# Designing a minibinder against Deinococcus 7,8-dihydroneopterin aldolase

An arginine on one strand of Deinococcus 7,8-dihydroneopterin aldolase stands out in a largely nonpolar site, which also takes in a short helix and a loop rich in small residues. The binder is a 68-residue miniprotein that faces this site with its β-sheet. All structures and binding outcomes here are computational estimates, and none has been measured.

Target sequence: MNSRVVLQGLEFFARHGVFAAETELGARFVVDAELHYPFADLNDDLSGAVNYAEAYALIAQLVTQERFDLIETLAARIARGLLAAHLPLQRVTVRVHKPAAPVAGIFRDIYAELTLDRETQSA

Starting binder: MSHRRLVREYFLLDLDNNAAVYKITKDEYIDLVKRAGREDLLPYEEYAAFNFELDGKFYQLVSREREE

In silico complex, binder last:
């Protein structure tokens, strides 16, 4: 399946991270979410699609109203939340970016990426 | 009073020392931005942060607005 809607570059201010500076000062975080689901049977009807306004609201709630030490944990929480809230989703990819990570170095970005499939691994 | 005042704060993080946080003055911030060669980042936004190297050490400059 190659059909997806992408929420790209969602910006938030939040306090995720293990450094005291991150919890004290906060930082900018960026989220991307790829929402993979079939387009073929939509009949121009929102009821069969993923409502990306609702997906955005869920992401915003998780990023700004919860706090995690690891961006990996935040990415996983977002991915699981999106799959649970949006029945048509078959796969979601989440990227959580921390461009101003307090790491001794010069870089454009640091991000965690997780791809999660809806229960496709039946034993 | 029905309106809260906004203040702008400036910080320097010593990235080689567990991101230790130092509150700095506006003039110190501007001086460091110039020394980092990043005067392009002087536009006033609600939040700005960037890493830079000075004399072989790594730092982050942070500026933010908050309600007083």
């Amino acid at each position: 399946m190659n059909s997806r809607v992408v929420l790209q570059g969602l910006e938030f201010f939040a306090r995720h991270g293990v450094f005291a500076a991150e919890t004290e000062l906060g930082a900018r975080f960026v989220v991307d979410a790829e929402l993979h689901y079939p387009f073929a049977d939509l009949n121009d009807d929102l009821s069969g699609a993923v409502n990306y306004a609702e997906a955005y609201a869920l992401i915003a709630q998780l990023v700004t109203q919860e706090r995690f030490d690891l961006i990996e944990t935040l990415a996983a929480r977002i991915a699981r939340g999106l799959l649970a809230a949006h029945l048509p989703l078959q796969r979601v990819t989440v990227r959580v970016h921390k461009p101003a990570a307090p790491v001794a170095g010069i870089f454009r970005d640091i991000y965690a990426e997780l791809t999660l499939d809806r229960e496709t691994q039946s034993a | 009073m029905s309106h809260r005042r906004l203040v702008r704060e400036y910080f320097l993080l010593d990235l080689d020392n567990n991101a230790a946080v130092y509150k700095i003055t506006k003039d110190e911030y501007i001086d460091l931005v110039k020394r980092a060669g990043r005067e392009d980042l002087l536009p006033y936004e609600e939040y700005a942060a960037f890493n830079f190297e000075l004399d072989g050490k790594f730092y982050q400059l942070v500026s933010r607005e908050r309600e007083e």

That arginine is target R28. Mutations are always in the binder, and each mutant is built on and compared with the reference, meaning the best design so far.

## Target R28 and the helical patch

The mutant carrying D16W and Y47Q ranks lower than the starting design. Binder Y47 lies against target F13, A27 and R28 and makes a backbone hydrogen bond to R28, whereas glutamine holds no steady contact. Binder L13 and A19 also lose their packing. Position 16 only grazes target A104 either way, so losing the tyrosine is the likelier cause.

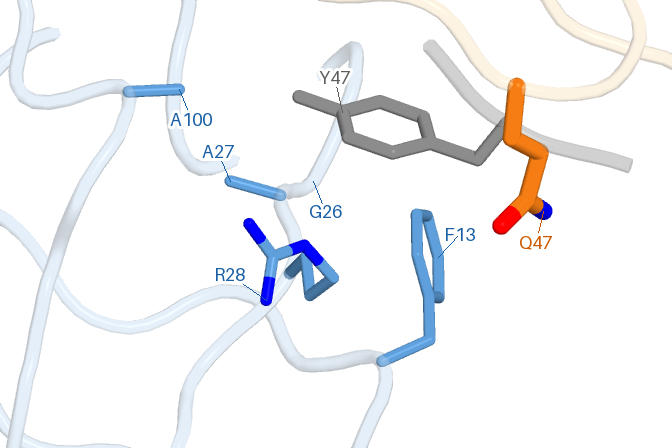
Y47Q beside target F13, A27 and R28, with the old side chain gray, the new one orange and target residues blue. Throughout, dashed lines are the polar contacts of just the one model drawn; a bond that most other predictions lack is treated as absent in the text.

A19V with V21F is predicted to boost binding. Valine 19 keeps the contact with target F19 and adds P102, while phenylalanine 21 extends coverage from target A21 and L25 to A20 and E24. Both plausibly bury more nonpolar surface, though their shares can't be separated. This pair becomes the reference.

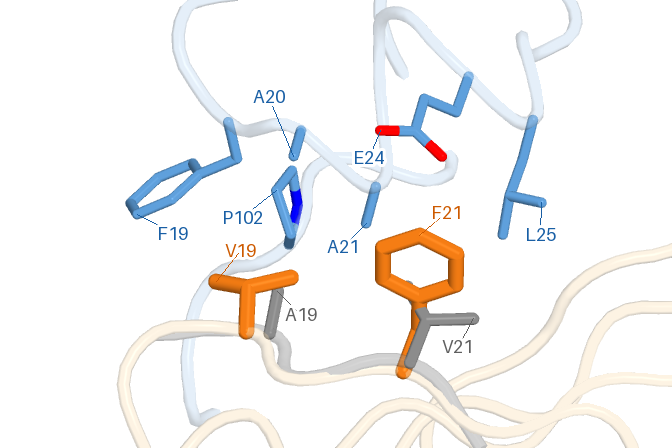
V21F and A19V with target F19, A20, A21, E24, L25 and P102.

## Around target R15 and L25

E53Q plus R64E leaves the ranking about the same, and neither is kept. Binder R64 sits near the like charge of target R15, but it also packs against L25 and hydrogen-bonds to its backbone. Glutamate removes the repulsion and gives up those contacts, so the effects may cancel. Position 53 just brushes target I106 in both forms.

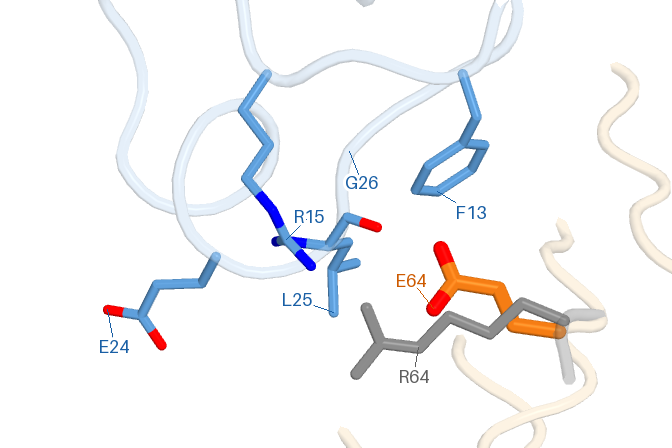
R64E near target F13, R15, L25 and G26.

M1R, P43S and R64I together rank higher and are carried forward. Isoleucine 64 loses the hydrogen bond but keeps the packing on target L25, without a charge beside R15. That is a plausible source of the gain, although binder R66 now approaches R15 instead. Positions 1 and 43 have no steady target contact, but indirect effects remain possible.

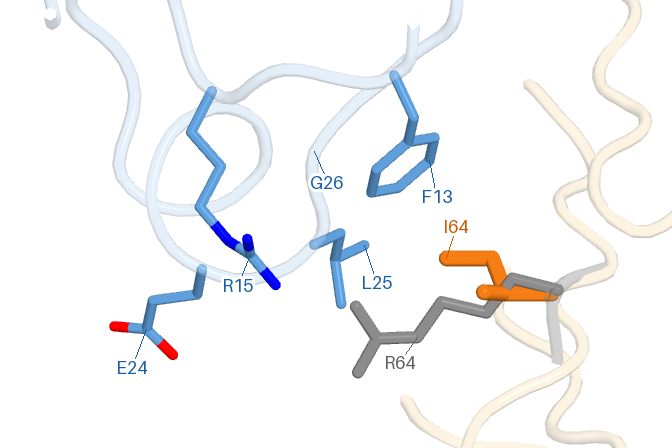
R64I near target R15 and L25.

## The target's A100–F107 loop and the neighboring helix

Combining N51L and F58L is predicted to be severely damaging, with no reliable bound structure. In the reference, binder N51 hydrogen-bonds to the backbone of target V103 and G105, and F58 covers A104, G105 and I106. A leucine side chain can neither form those bonds nor offer a ring's flat face, so either loss could be responsible.

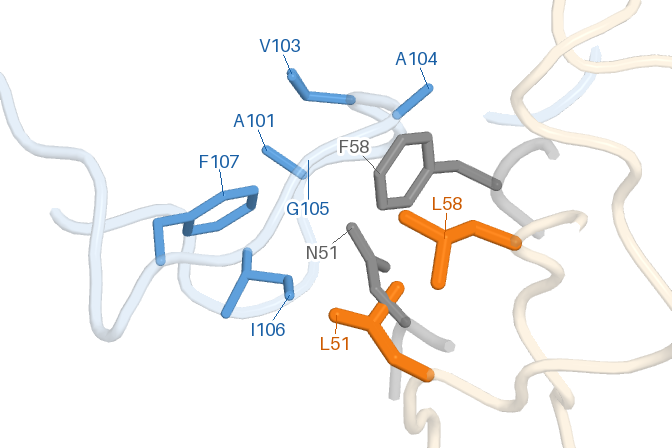
F58L and N51L along target V103, A104, G105 and I106.

L13F with I64L is predicted to be tolerated, without a gain, so the reference stays. Phenylalanine 13 reaches target L25 as well as A21, leucine 64 touches target F13 as well as L25, and binder R66 is no longer close to R15. These apparent improvements don't show up in the ranking.

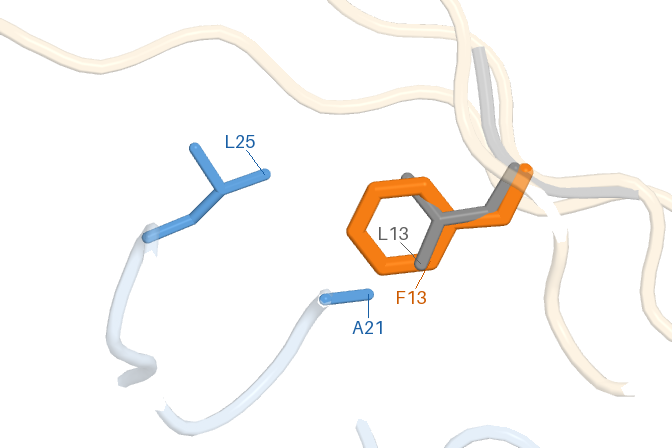
L13F beside target A21 and L25.

The L13A, F52E mutant ranks far lower. Alanine 13 no longer reaches target A21, and glutamate 52, which still only skims target I106, puts a charge on a formerly hydrophobic strand position. The interface also shifts: binder E45 loses its salt bridge to target R28, Q60 stops packing on A100, and I64 trades L25 for F13. A new hydrogen bond from binder N51 to the target A101 backbone apparently doesn't compensate.

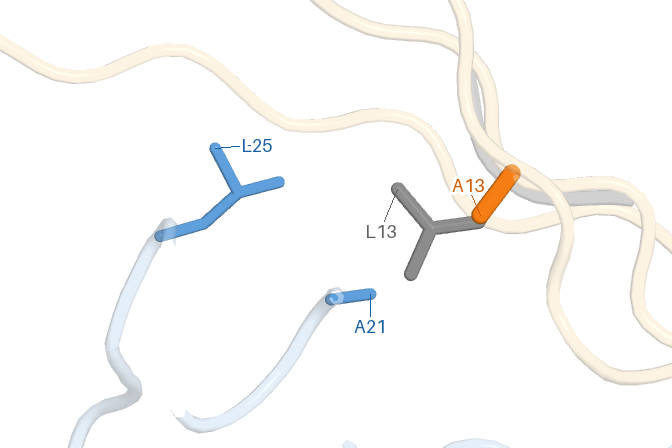
L13A beside target A21 and L25.

L15A and F58W together are predicted to diminish binding sharply, and the complex can't be modelled with confidence. Binder L15 normally rests on target P102, V103 and A104, next to the stretch covered by F58. Alanine may leave a gap there, while tryptophan may crowd the loop.

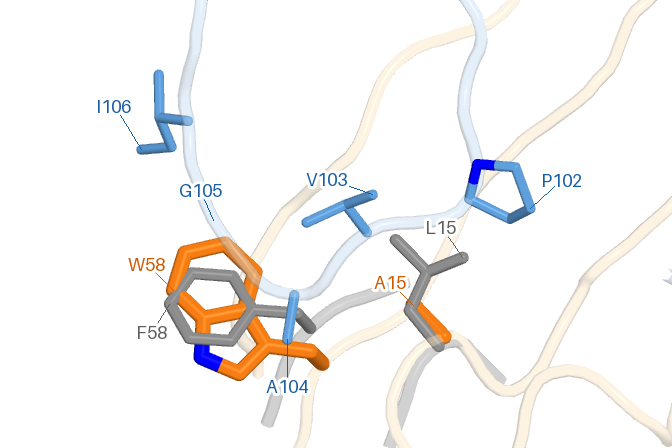
F58W and L15A against the target loop from P102 to I106.

## The binder's periphery

V33A plus Y44Q makes no real difference to the ranking and isn't adopted. Position 33 lies in a binder helix and position 44 in a loop, and neither has a steady target contact before or after.

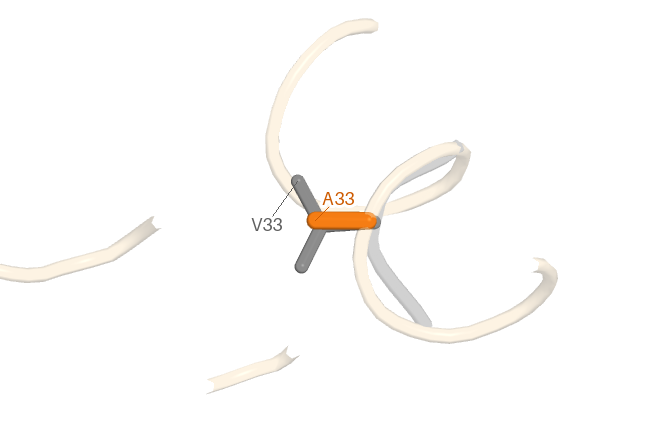
V33A, with no target residue close enough to be drawn.

## Around target F19, P102 and I106

V19N with Q60M is predicted to be strongly damaging. Asparagine 19 still packs on target F19 and P102 and adds a hydrogen bond to the P102 backbone. Methionine 60 spreads over target A100, A101 and P102 but loses glutamine's bond to the A100 backbone. Binder N51 also gains contacts with target A101 and F107. The extra contacts don't explain the drop, which may reflect the lost bond or the cost of burying an amide.

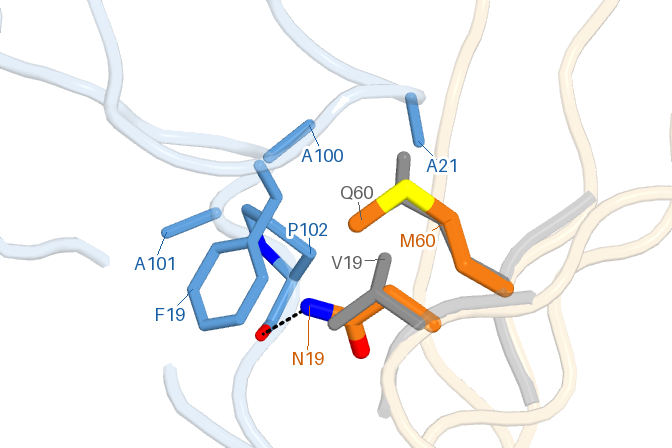
Q60M and V19N with target F19, A100, A101 and P102.

L13M, D16N and F58Y together rank level with the reference, which is retained. Methionine 13 still meets target A21, asparagine 16 remains at the fringe of A104, and tyrosine 58 covers A104, G105 and I106 as phenylalanine does. These conservative swaps seem to preserve the fit.

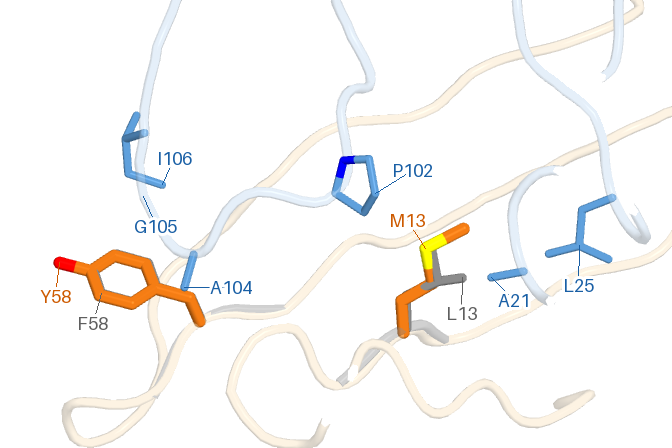
F58Y and L13M with target A21, A104, G105 and I106.

The F11L, V19F pair ranks much lower and yields no dependable pose. Binder F11 ordinarily packs on target L25, and leucine may cover it less well. A phenyl ring at binder position 19 may also be too large for the space by target F19 and P102, which accepts alanine and valine.

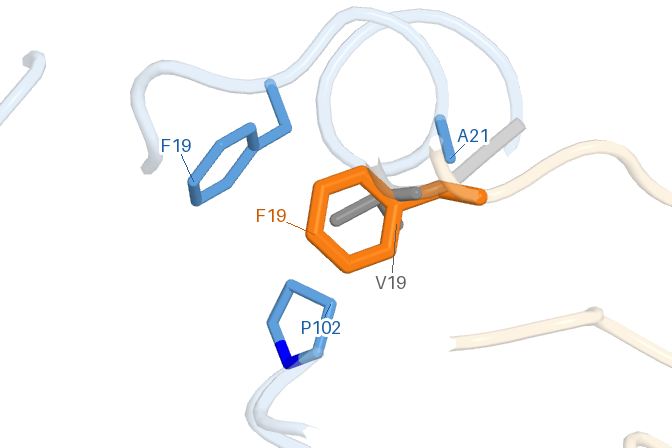
V19F near target F19, A21 and P102.

Y10F with F52V is predicted to be advantageous and becomes the new reference. Position 10 has no steady target contact, and position 52 barely reaches target I106 with either side chain, so the contacts don't explain the gain. Valine's preference for β-strands might help the binder's sheet.

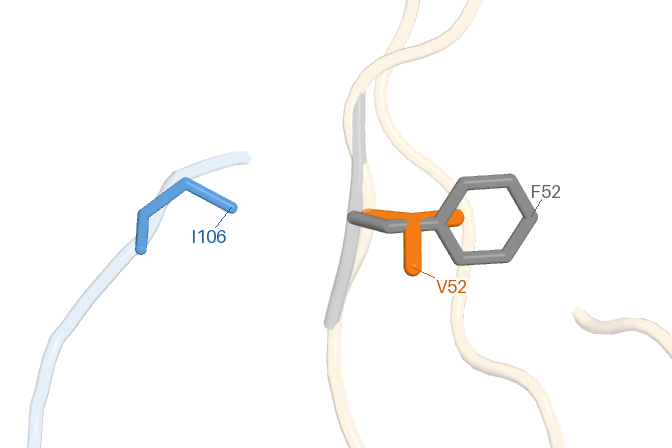
F52V near target I106.

## The binder loop facing R28 and the nonpolar surfaces

L41I, E45P and V52F in combination rank lower. Proline 45 removes the salt bridge to target R28, and binder Y47 loses its backbone hydrogen bond to the same residue. Position 41 stays off the interface, while the restored phenylalanine 52 only grazes target I106.

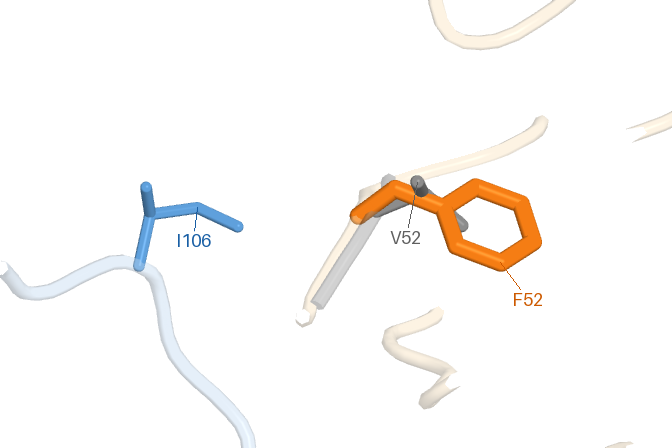
V52F near target I106.

Making L13I, L15Q and F21Q at once is predicted to weaken binding greatly, leaving no credible complex. Binder L15 normally covers target P102 to A104, and F21 covers A20, A21, E24 and L25. Polar amides are probably poor substitutes on both patches. The effect of isoleucine 13, where leucine meets target A21, can't be separated out.

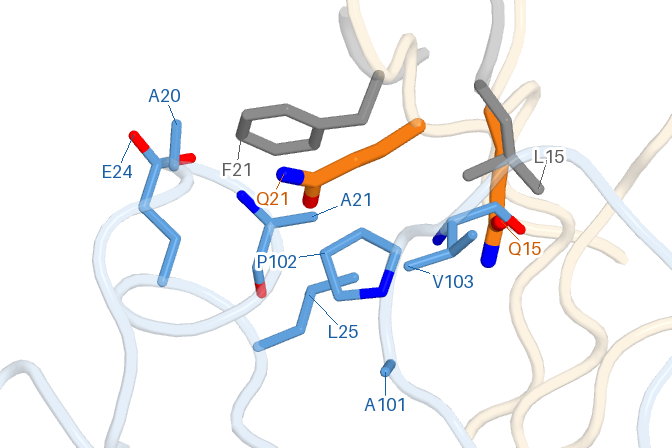
L15Q and F21Q with target A20, A21, E24, L25, P102 and V103.

L41I and E45P, this time with V52 intact, also rank lower. The salt bridge and binder Y47's hydrogen bond to target R28 disappear again, and binder I64 loses its packing on L25. The drop therefore doesn't require V52F. Proline is the likelier cause, since it removes the charge and constrains the loop leading to Y47.

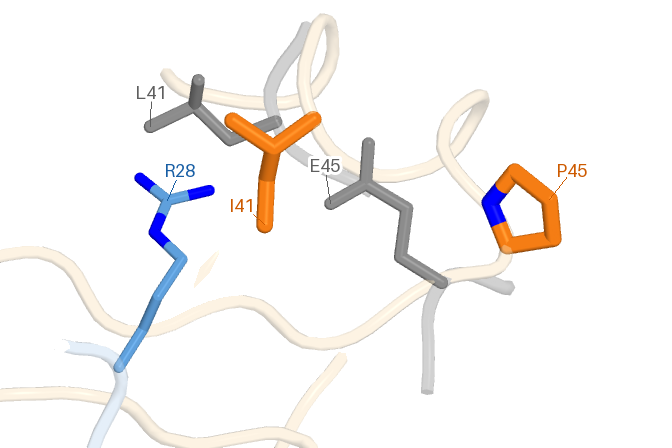
E45P and L41I near target R28.

The mutant with F21M, E53K and F58Y falls far below the reference, with no trustworthy pose. Tyrosine 58 is tolerated in an earlier mutant, which points toward the other changes. Flexible methionine may fit the target helix less well than phenylalanine or valine, and lysine reverses a charge near target I106.

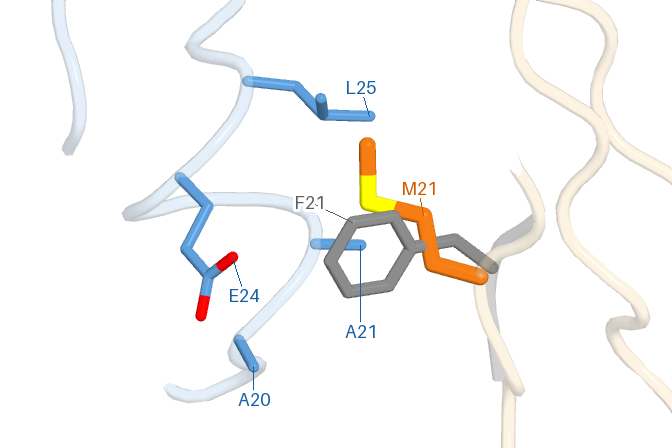
F21M by target A20, A21, E24 and L25, with the mutant laid onto the reference pose.

L15D plus V52A is predicted to diminish binding heavily, and no confident placement emerges. Aspartate would put a charge where leucine meets nonpolar target P102, V103 and A104. Alanine 52 has little contact with target I106 to lose, but it could weaken the binder's strand.

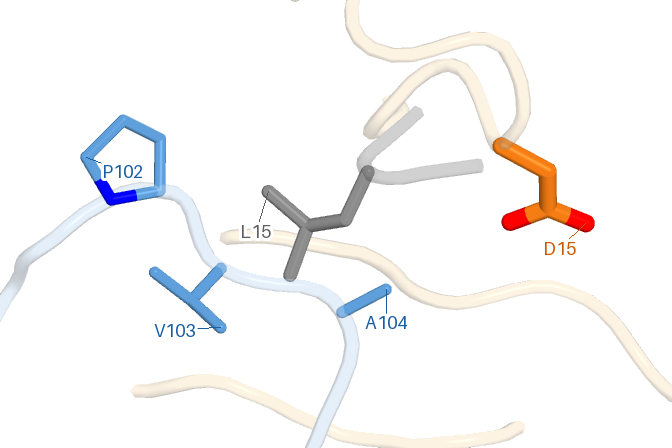
L15D by target P102, V103 and A104, with the mutant laid onto the reference pose.

L15E with D16N ranks far lower, again without a reliable complex. D16N, at the edge of target A104, is part of an earlier neutral mutant, so glutamate 15 is the probable cause. Burying a carboxylate against target P102 to A104 should be costly.

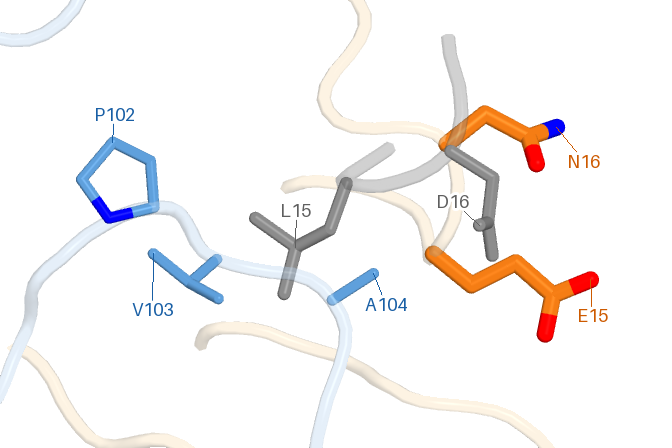
L15E and D16N beside target P102, V103 and A104.

## What this target wants

The best design overall carries M1R, Y10F, A19V, V21F, P43S, F52V and R64I. It ranks far higher than the start and has a confidently predicted interface.

Final binder: RSHRRLVREFFLLDLDNNVAFYKITKDEYIDLVKRAGREDLLSYEEYAAFNVELDGKFYQLVSIEREE

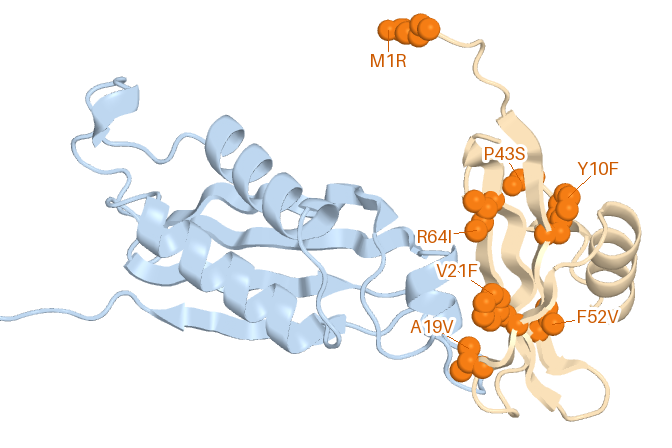
The whole final complex, with the target pale blue, the binder pale orange and side chains that differ from the start as orange spheres.

Along the target helix, the predictions favor hydrophobic binder residues: F11 and an isoleucine or leucine at 64 on target L25, F21 across the helix face, and leucine, methionine or phenylalanine at 13 on target A21. A small nonpolar residue such as valine suits position 19, by target F19 and P102.

On the target's A100–F107 loop, they favor binder L15 and phenylalanine or tyrosine at 58 for packing, with the amides of N51 and Q60 bonding to the target backbone. At target R28, they favor binder E45 for the salt bridge and Y47 for packing and a backbone hydrogen bond.

The predictions argue against small, polar or charged residues at 15, proline at 45 and glutamine at 47. Mutants with alanine at 13, asparagine or phenylalanine at 19, glutamine or methionine at 21, or leucine or tryptophan at 58 also fare poorly. Because every mutant combines changes, these position-by-position preferences remain inferences.